Side-chain swaps in a nanobody against an SRCR domain-containing protein

The surface that this nanobody covers is made of three loops and the edges of neighbouring strands. It offers small hydrophobic side chains, exposed backbone and a few polar groups, including a histidine and two asparagines. It belongs to the target, an SRCR domain-containing protein from Pseudomonadota. Every structure and every effect on binding described here comes from computation rather than experiment.

Target sequence: MPGALMHLGAAVTCAHGGPATPTSPYSRVTLSGRAVVTVAGSYTVAYCNLPSAAAALRCVAGQWLSGTTRVFAGGRALALDTSLSLCVPNGAPLVVLDCQTRVSAV

Starting nanobody: QLQLQESGPGLVKPSETLSLTCTVSGGSILNKYYLWSWIRQPPGKGLEWIGHIFYNGFTVYNPSLKNRVTISVDTSKNQFSLKLSSVTAADTAVYYCAREDIRNPELDSRGQGTLVTVSS

This is the structural model for those sequences.
């Protein structure tokens, strides 16, 4: 599935609006000075907005599960804004609110 | 303009399944920025969150309702639904469907609500 390459500094949240930040971006490849993010690279999720009745289920981490098929960094596929994703513990996806649009891949 | 309309039986017998549908007009249910929620208000009590469903079918439910809740989407009808099994008088409430915007995590829009009475 084609899409825009994900990078450090893109606006990403869990499905419950909690800001998600990459913990291990791949700094050897950059998009205008911002490191790319690979498949299985993790995110920390803060301030997941699940109601207090479900507080134990609030997202704390996430990762991309799919990515590019023809482009790789460090032996891993690159994450795309169209990538499948998973947050723990509740299983919700990551949501891309904003990212660069100049560079796309398959 | 977005509208949410609850529909379903207003009277349900104990031990049976409460079933409600929310019809969404003025916007698509298949939008990655929105969660589709069910909430309820028992008589004389505060609002209680039941659960929500994401556009891709992923759900999170209030743990206090355990395995009694199922929320689903029907994309061909632009609807989402609630089934609550094994109801008791404690499930008597006004039930609301709602849309939540992930970019602004407060509830964005809510239906008018429908009273469901569980009565023997």
């Amino acid at each position: 599935m084609p899409g825009a390459l994900m990078h450090l500094g893109a606006a990403v949240t869990c499905a419950h609006g909690g800001p998600a930040t990459p913990t291990s971006p791949y700094s050897r490849v950059t998009l205008s000075g911002r490191a790319v993010v690979t498949v299985a690279g993790s995110y920390t999720v803060a301030y997941c907005n699940l109601p207090s009745a479900a507080a134990a289920l609030r997202c704390v981490a996430g990762q991309w599960l799919s990515g590019t098929t023809r482009v790789f960094a460090g032996g891993r596929a690159l994450a795309l804004d169209t990538s499948l994703s998973l947050c723990v513990p509740n299983g919700a996806p990551l949501v891309v609110l904003d990212c660069q649009t100049r560079v796309s891949a398959v | 303009q977005l509208q949410l309309q609850e529909s379903g039986p207003g009277l349900v017998k104990p031990s049976e399944t409460l079933s409600l549908t929310c019809t969404v007009s003025g916007g698509s249910i298949l939008n990655k920025y929105y969660l589709w929620s069910w909430i309820r208000q028992p008589p004389g009590k505060g609002l209680e969150w039941i659960g929500h469903i994401f556009y891709n079918g992923f759900t999170v439910y209030n743990p206090s309702l355990k395995n009694r809740v199922t929320i689903s989407v029907d994309t061909s009808k632009n609807q989402f639904s609630l089934k609550l099994s094994s109801v008791t008088a404690a499930d008597t409430a006004v039930y609301y469907c709602a849309r939540e915007d992930i970019r602004n995590p407060e509830l964005d829009s809510r239906g008018q609500g429908t009273l469901v009475t569980v009565s023997s």

Residues are numbered sequentially along each chain, without an antibody numbering scheme. In the starting model, the binder's CDR1 places Tyr33 against target Leu97. In CDR2, Phe54 and Phe58 cover the target stretch from Asn90 to Val95, His52 hydrogen-bonds to target His16, and Val60 meets target Leu50. CDR3 sets Ile102 against target Ala15 and Gly17, Arg103 against Leu97 and Pro105 against Asn49. The framework adds Trp49 and Pro63, which lie along the target between Leu50 and Ala54. This design is the first running best, and each step makes one swap in whichever design holds that place.

The first step, I102A in CDR3, ranks far worse than the start. Ile102 rests against target Ala15 and Gly17, and with alanine there the binder cannot be placed reliably. A lone methyl group probably leaves too much of this shallow patch uncovered.

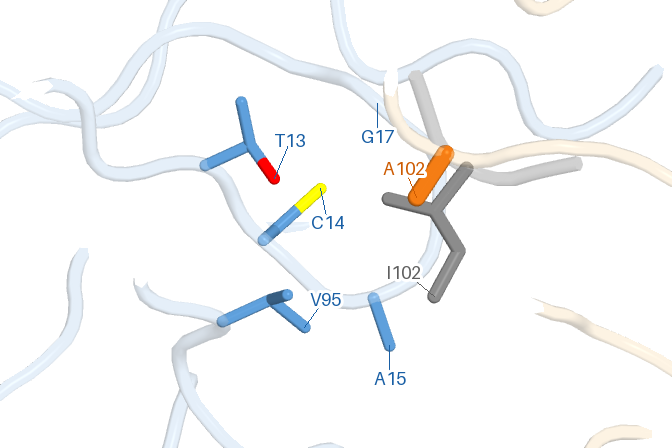
The I102A swap beside target Ala15, Gly17 and Val95, with the old side chain in gray, the new one in orange and target residues in blue. Throughout, dashed lines are the polar contacts of just the one model drawn; some don't hold up in repeat predictions, and the text doesn't count them.

With L35Y in CDR1, predicted binding is weaker. Leu35 only grazes target Ala15 and His16, yet the tyrosine variant has no dependable binding geometry. The larger ring may not fit the space between the binder's loops and the target.

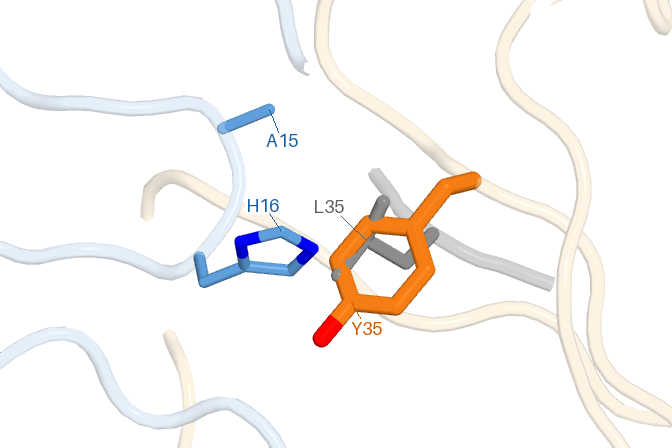
The L35Y swap with target Ala15 and His16.

K32L, also in CDR1, underperforms by a wide margin in silico. Lys32 lies just within reach of target Val95 and Val96, and the leucine variant yields no trustworthy model of the complex. Such light contact does not explain so large a loss, although nearby valines are evidently no guarantee that a hydrophobic side chain will suit.

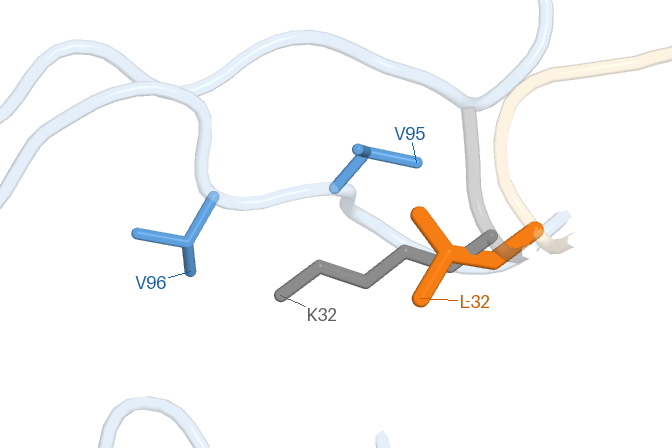
The K32L swap near target Val95 and Val96.

Next, L35V is expected to reduce affinity sharply. Leucine's faint contact with target Ala15 and His16 gives way to an uncertain placement of the whole binder. Valine is shorter and branches closer to the backbone, so shape seems to matter here beyond hydrophobicity alone.

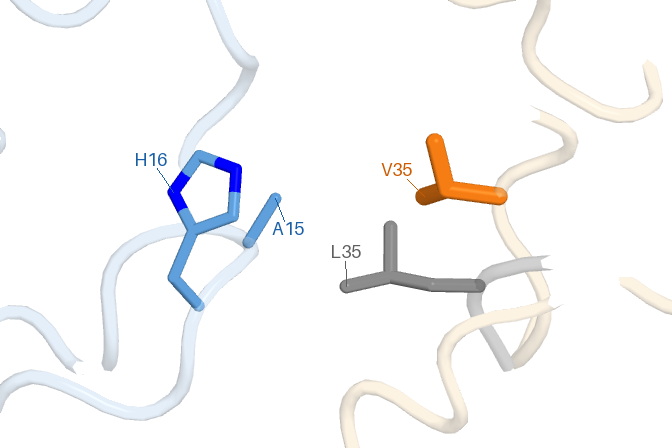
The L35V swap next to target Ala15 and His16.

P105E in CDR3 ranks much worse, and the start remains the running best. Pro105 sits against target Asn49, whereas the glutamate variant has no well-defined docked position. The swap removes a backbone restraint and adds a negative charge, and either could contribute.

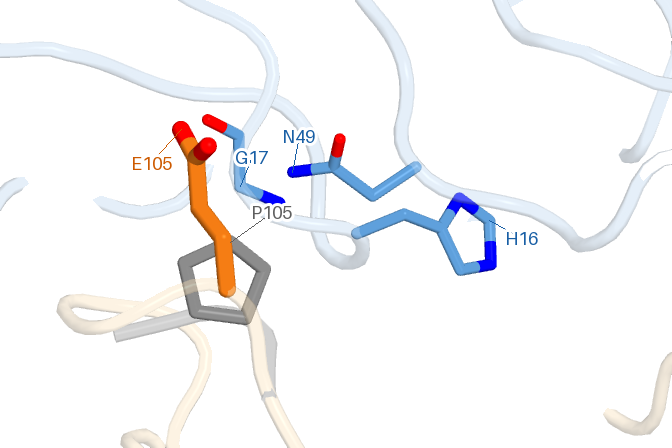
The P105E swap with target His16, Gly17 and Asn49.

F54L in CDR2 outperforms the start in silico and is carried forward. Phe54 touches target Ala15, Pro93 and Val95, and leucine keeps the first two. Meanwhile binder Ile102 gains contact with target His16 and Val95. A plausible reading is that the smaller side chain lets CDR3 settle more closely onto the same patch.

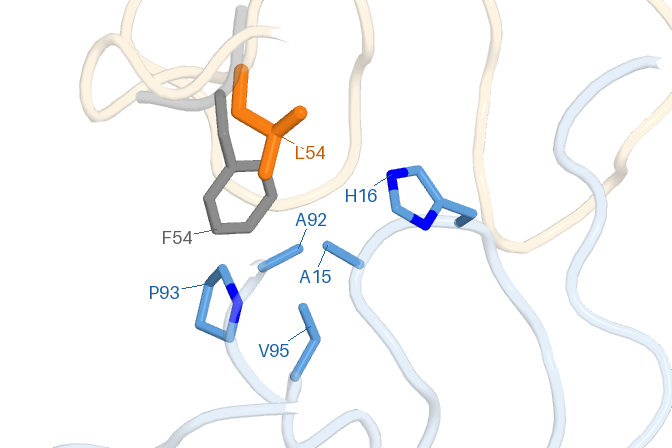
The F54L swap among target Ala15, Pro93 and Val95.

On this new running best, N56F leaves predicted binding about the same and is not kept. Asn56 in CDR2 hardly reaches target Pro93, while phenylalanine lies against it, as aromatic rings often do with proline. However, binder Leu54 loses target Ala15, so the gain and loss may cancel.

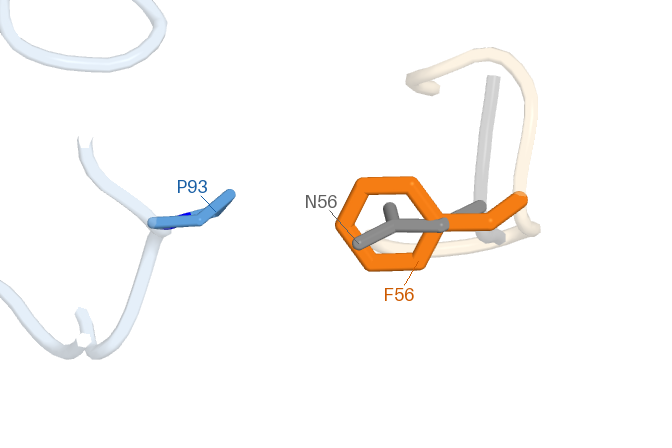
The N56F swap beside target Pro93.

F58Y in CDR2 ranks worse than the running best. Phe58 covers target Asn90, Gly91 and Ala92. Tyrosine stays against the last two and hydrogen-bonds to the backbone of Asn90, but binder Ile102 lets go of target His16 and Val95. In this setting the new bond appears to be worth less than the lost packing.

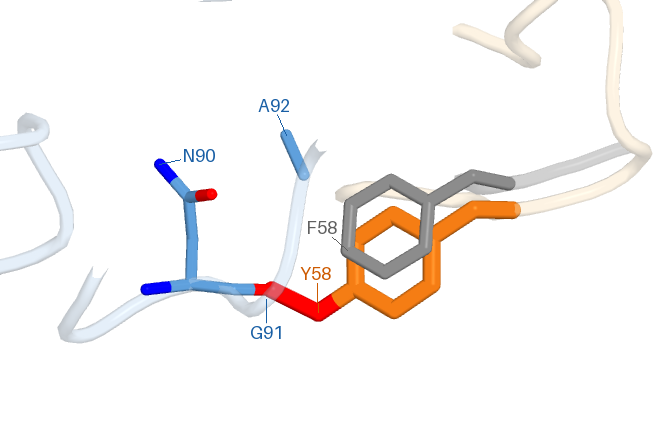
The F58Y swap with target Asn90, Gly91 and Ala92.

P105R ranks about level with the running best, so proline stays. Pro105 now only brushes target Asn49. Arginine lies along target Gly17, Tyr47 and Asn49, hydrogen-bonds to the backbones of the first two, and bonds to Asn49 through its own backbone. Binder Glu100 also gains a hydrogen bond to target Asn49, while Ile102 loses target His16. The cost of ordering and desolvating a long charged side chain may offset the added bonds. Since proline is replaceable, the earlier loss with glutamate probably reflects more than lost rigidity.

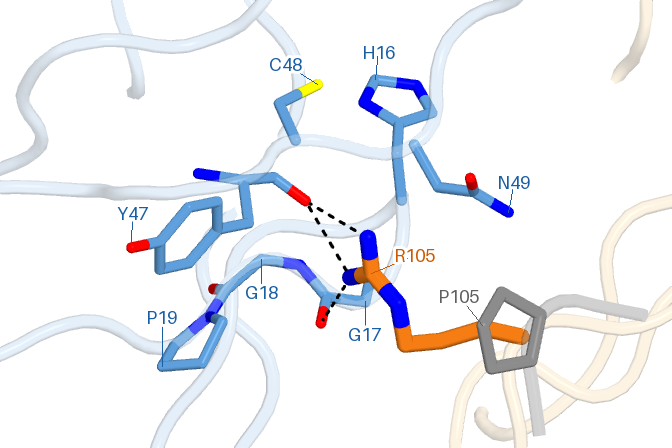
The P105R swap with target Gly17, Tyr47, Asn49 and their neighbours.

Predicted binding is far weaker with I102Y. In the running best, Ile102 nestles among target Ala15, His16 and Val95, and the tyrosine variant finds no convincing fit. Its long, rigid ring is probably too bulky for the site.

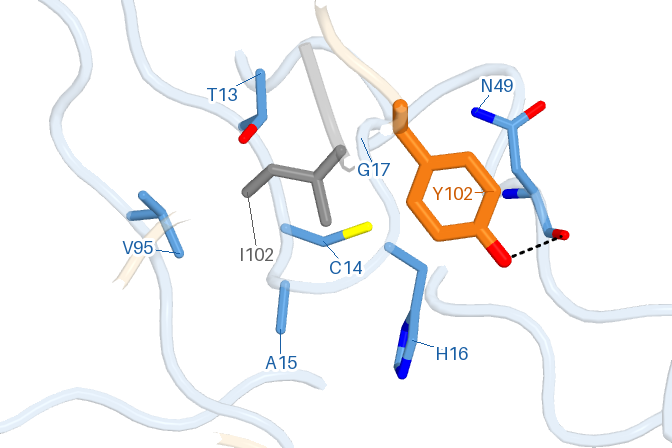
The I102Y swap near target Ala15, His16, Asn49 and Val95.

I102T also underperforms heavily in silico. The same contacts with target Ala15, His16 and Val95 are at stake, and again the complex cannot be modelled with confidence. Threonine branches like isoleucine but is smaller and polar. Together with alanine and tyrosine, it suggests that this position needs a nonpolar side chain of intermediate size.

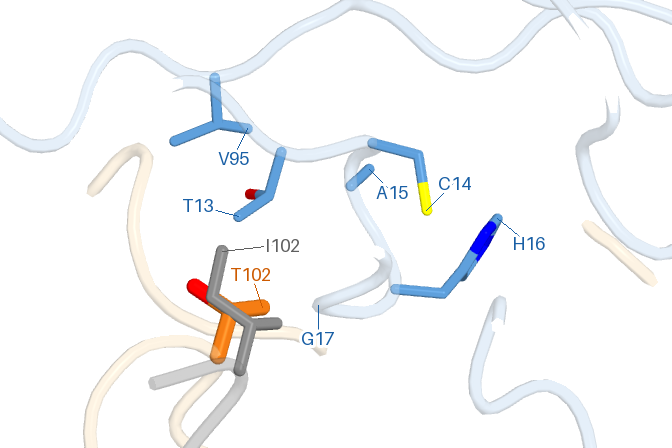
The I102T swap among target Ala15, His16 and Val95.

V60D in CDR2 is expected to enhance affinity, and it joins F54L in the running best. Valine touches only target Leu50. Aspartate keeps that contact and hydrogen-bonds to target His16 and Asn90, while binder His52 gives up its own bond to His16. Binder Lys32 also comes to rest on target Val95. The carboxylate probably helps because two polar partners lie within reach of one short side chain.

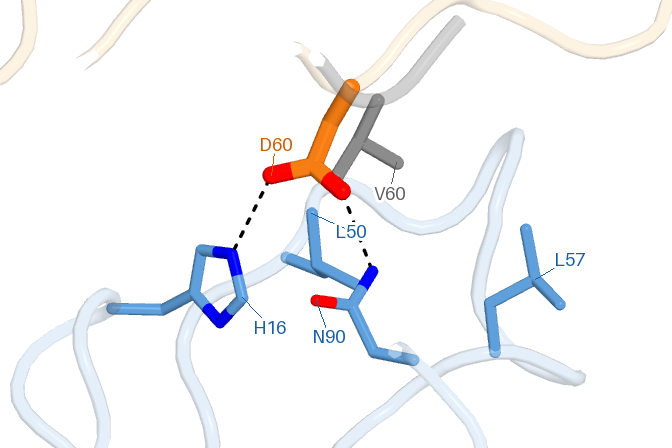
The V60D swap with target His16, Leu50, Leu57 and Asn90.

K32I ranks far below this design. Lys32 now lies against target Val95 and hydrogen-bonds to the backbone of Val96. Isoleucine instead meets target Ala11 and Leu97, and the binder sits differently. Neither isoleucine nor leucine has a side chain that can donate a hydrogen bond, which may be why both fare poorly beside this strand.

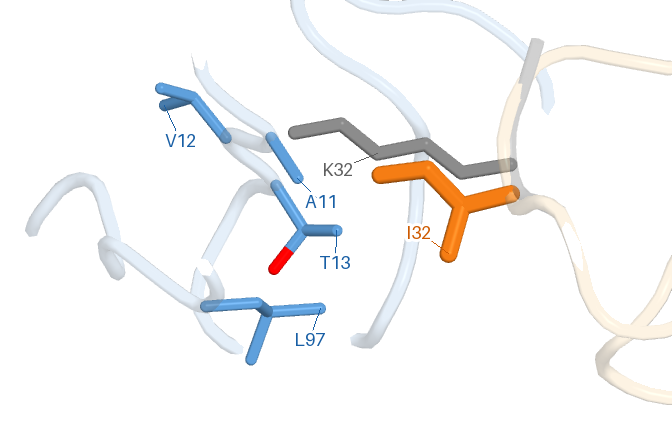
The K32I swap near target Ala11, Val12, Thr13 and Leu97, with the old binder laid onto the new pose.

With L35A, predicted binding weakens. Leucine skims target Ala15 and His16, whereas alanine makes no consistent contact. Elsewhere, binder Lys32 loses its packing against target Val95, and binder Leu54 loses target Pro93. Since tyrosine and valine also rank worse, Leu35 may serve mainly to support the residues that form the interface.

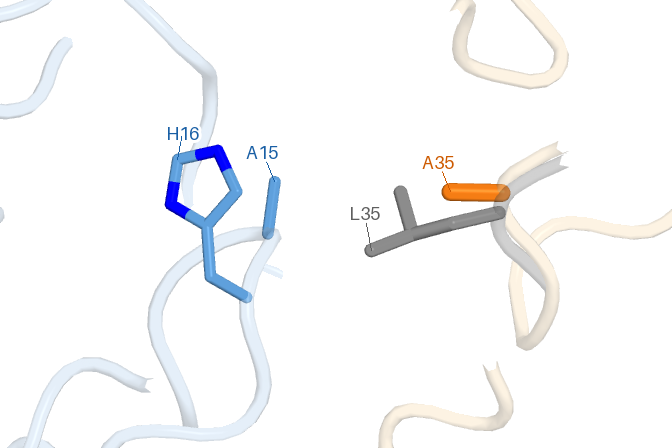
The L35A swap beside target Ala15 and His16.

Y33F in CDR1 makes little difference to the ranking, and tyrosine is retained. Both rings lie against target Val95 and Leu97. The aromatic surface thus seems to make the contact, with little help from the hydroxyl.

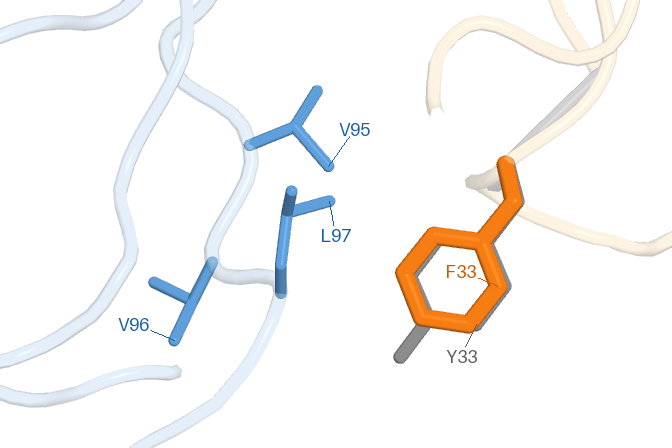
The Y33F swap with target Val95, Val96 and Leu97.

L54G performs about as well as the running best in silico and is not adopted. Leu54 touches target Ala15 and Pro93, glycine holds no lasting contact, and binder Tyr33 loses target Val95. The contacts do not account for the unchanged outcome. It does fit the idea that F54L helps mostly by removing bulk.

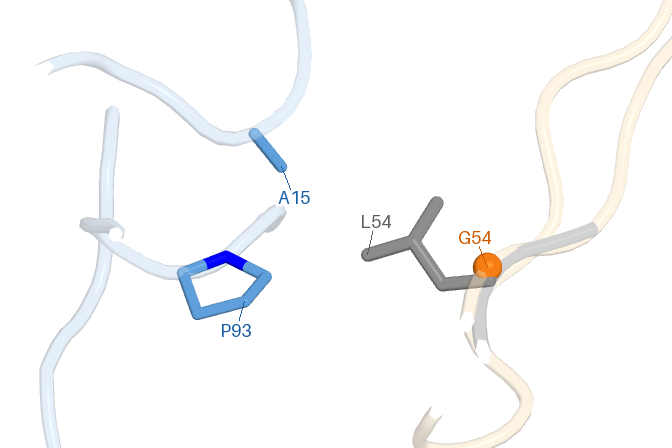
The L54G swap near target Ala15 and Pro93.

F58Y, now made alongside Asp60, gives stronger predicted binding and is kept. Phenylalanine covers target Asn90, Gly91 and Ala92. Tyrosine lies against target His16, Gly91, Ala92 and Pro93 and hydrogen-bonds to both the backbone and side chain of Asn90. The gain comes even though binder Lys32 loses its contacts with target Val95 and Val96, and binder Leu54 loses target Ala15. The same swap ranks worse with Val60, and the two backgrounds differ only at that position. Aspartate may therefore arrange target His16 and Asn90 in a way that suits the tyrosine.

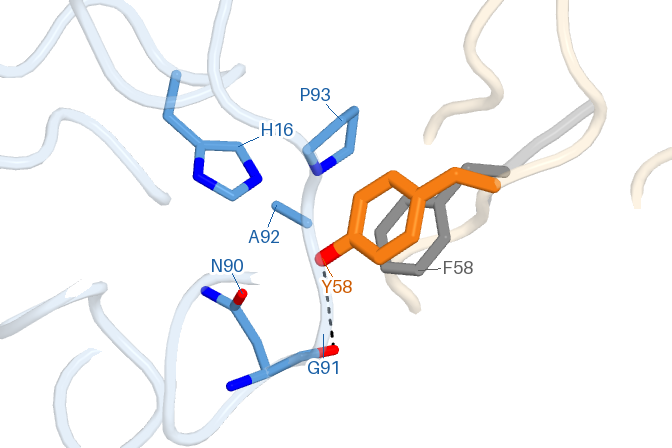
The F58Y swap with target His16, Asn90, Gly91, Ala92 and Pro93.

The best design overall carries F54L, F58Y and V60D, all in CDR2. It ranks far better than the start, and its interface is predicted with moderate confidence.

Final nanobody: QLQLQESGPGLVKPSETLSLTCTVSGGSILNKYYLWSWIRQPPGKGLEWIGHILYNGYTDYNPSLKNRVTISVDTSKNQFSLKLSSVTAADTAVYYCAREDIRNPELDSRGQGTLVTVSS

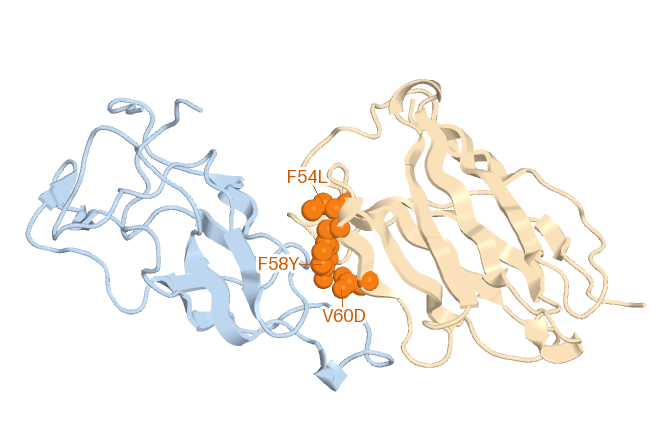
The whole final complex, with the target in pale blue, the binder in pale orange and the side chains changed by F54L, F58Y and V60D as orange spheres.

Against this target, the predictions favor a polar pair in CDR2 surrounded by well-fitted nonpolar contacts. Binder Asp60 hydrogen-bonds to target His16, and Tyr58 bonds to target Asn90 while covering the adjoining loop, with tyrosine preferred only when the aspartate is present. Binder position 102 favors isoleucine against target Ala15, and position 33 accepts either aromatic ring tested against target Val95 and Leu97. Leu35 and Lys32 are best retained in the binder, even though neither makes a firm contact in the final model. Binder Trp49, Pro63 and Arg103 also touch the target, but their preferences are untested.

The predictions disfavor smaller, polar or much bulkier replacements at binder position 102, aliphatic ones at 32, changes of size at 35 and glutamate at 105. Position 54 does better with leucine than with phenylalanine and tolerates glycine. Extra contacts from phenylalanine at 56 or arginine at 105 bring no predicted gain, so a new contact is best judged together with what it displaces elsewhere.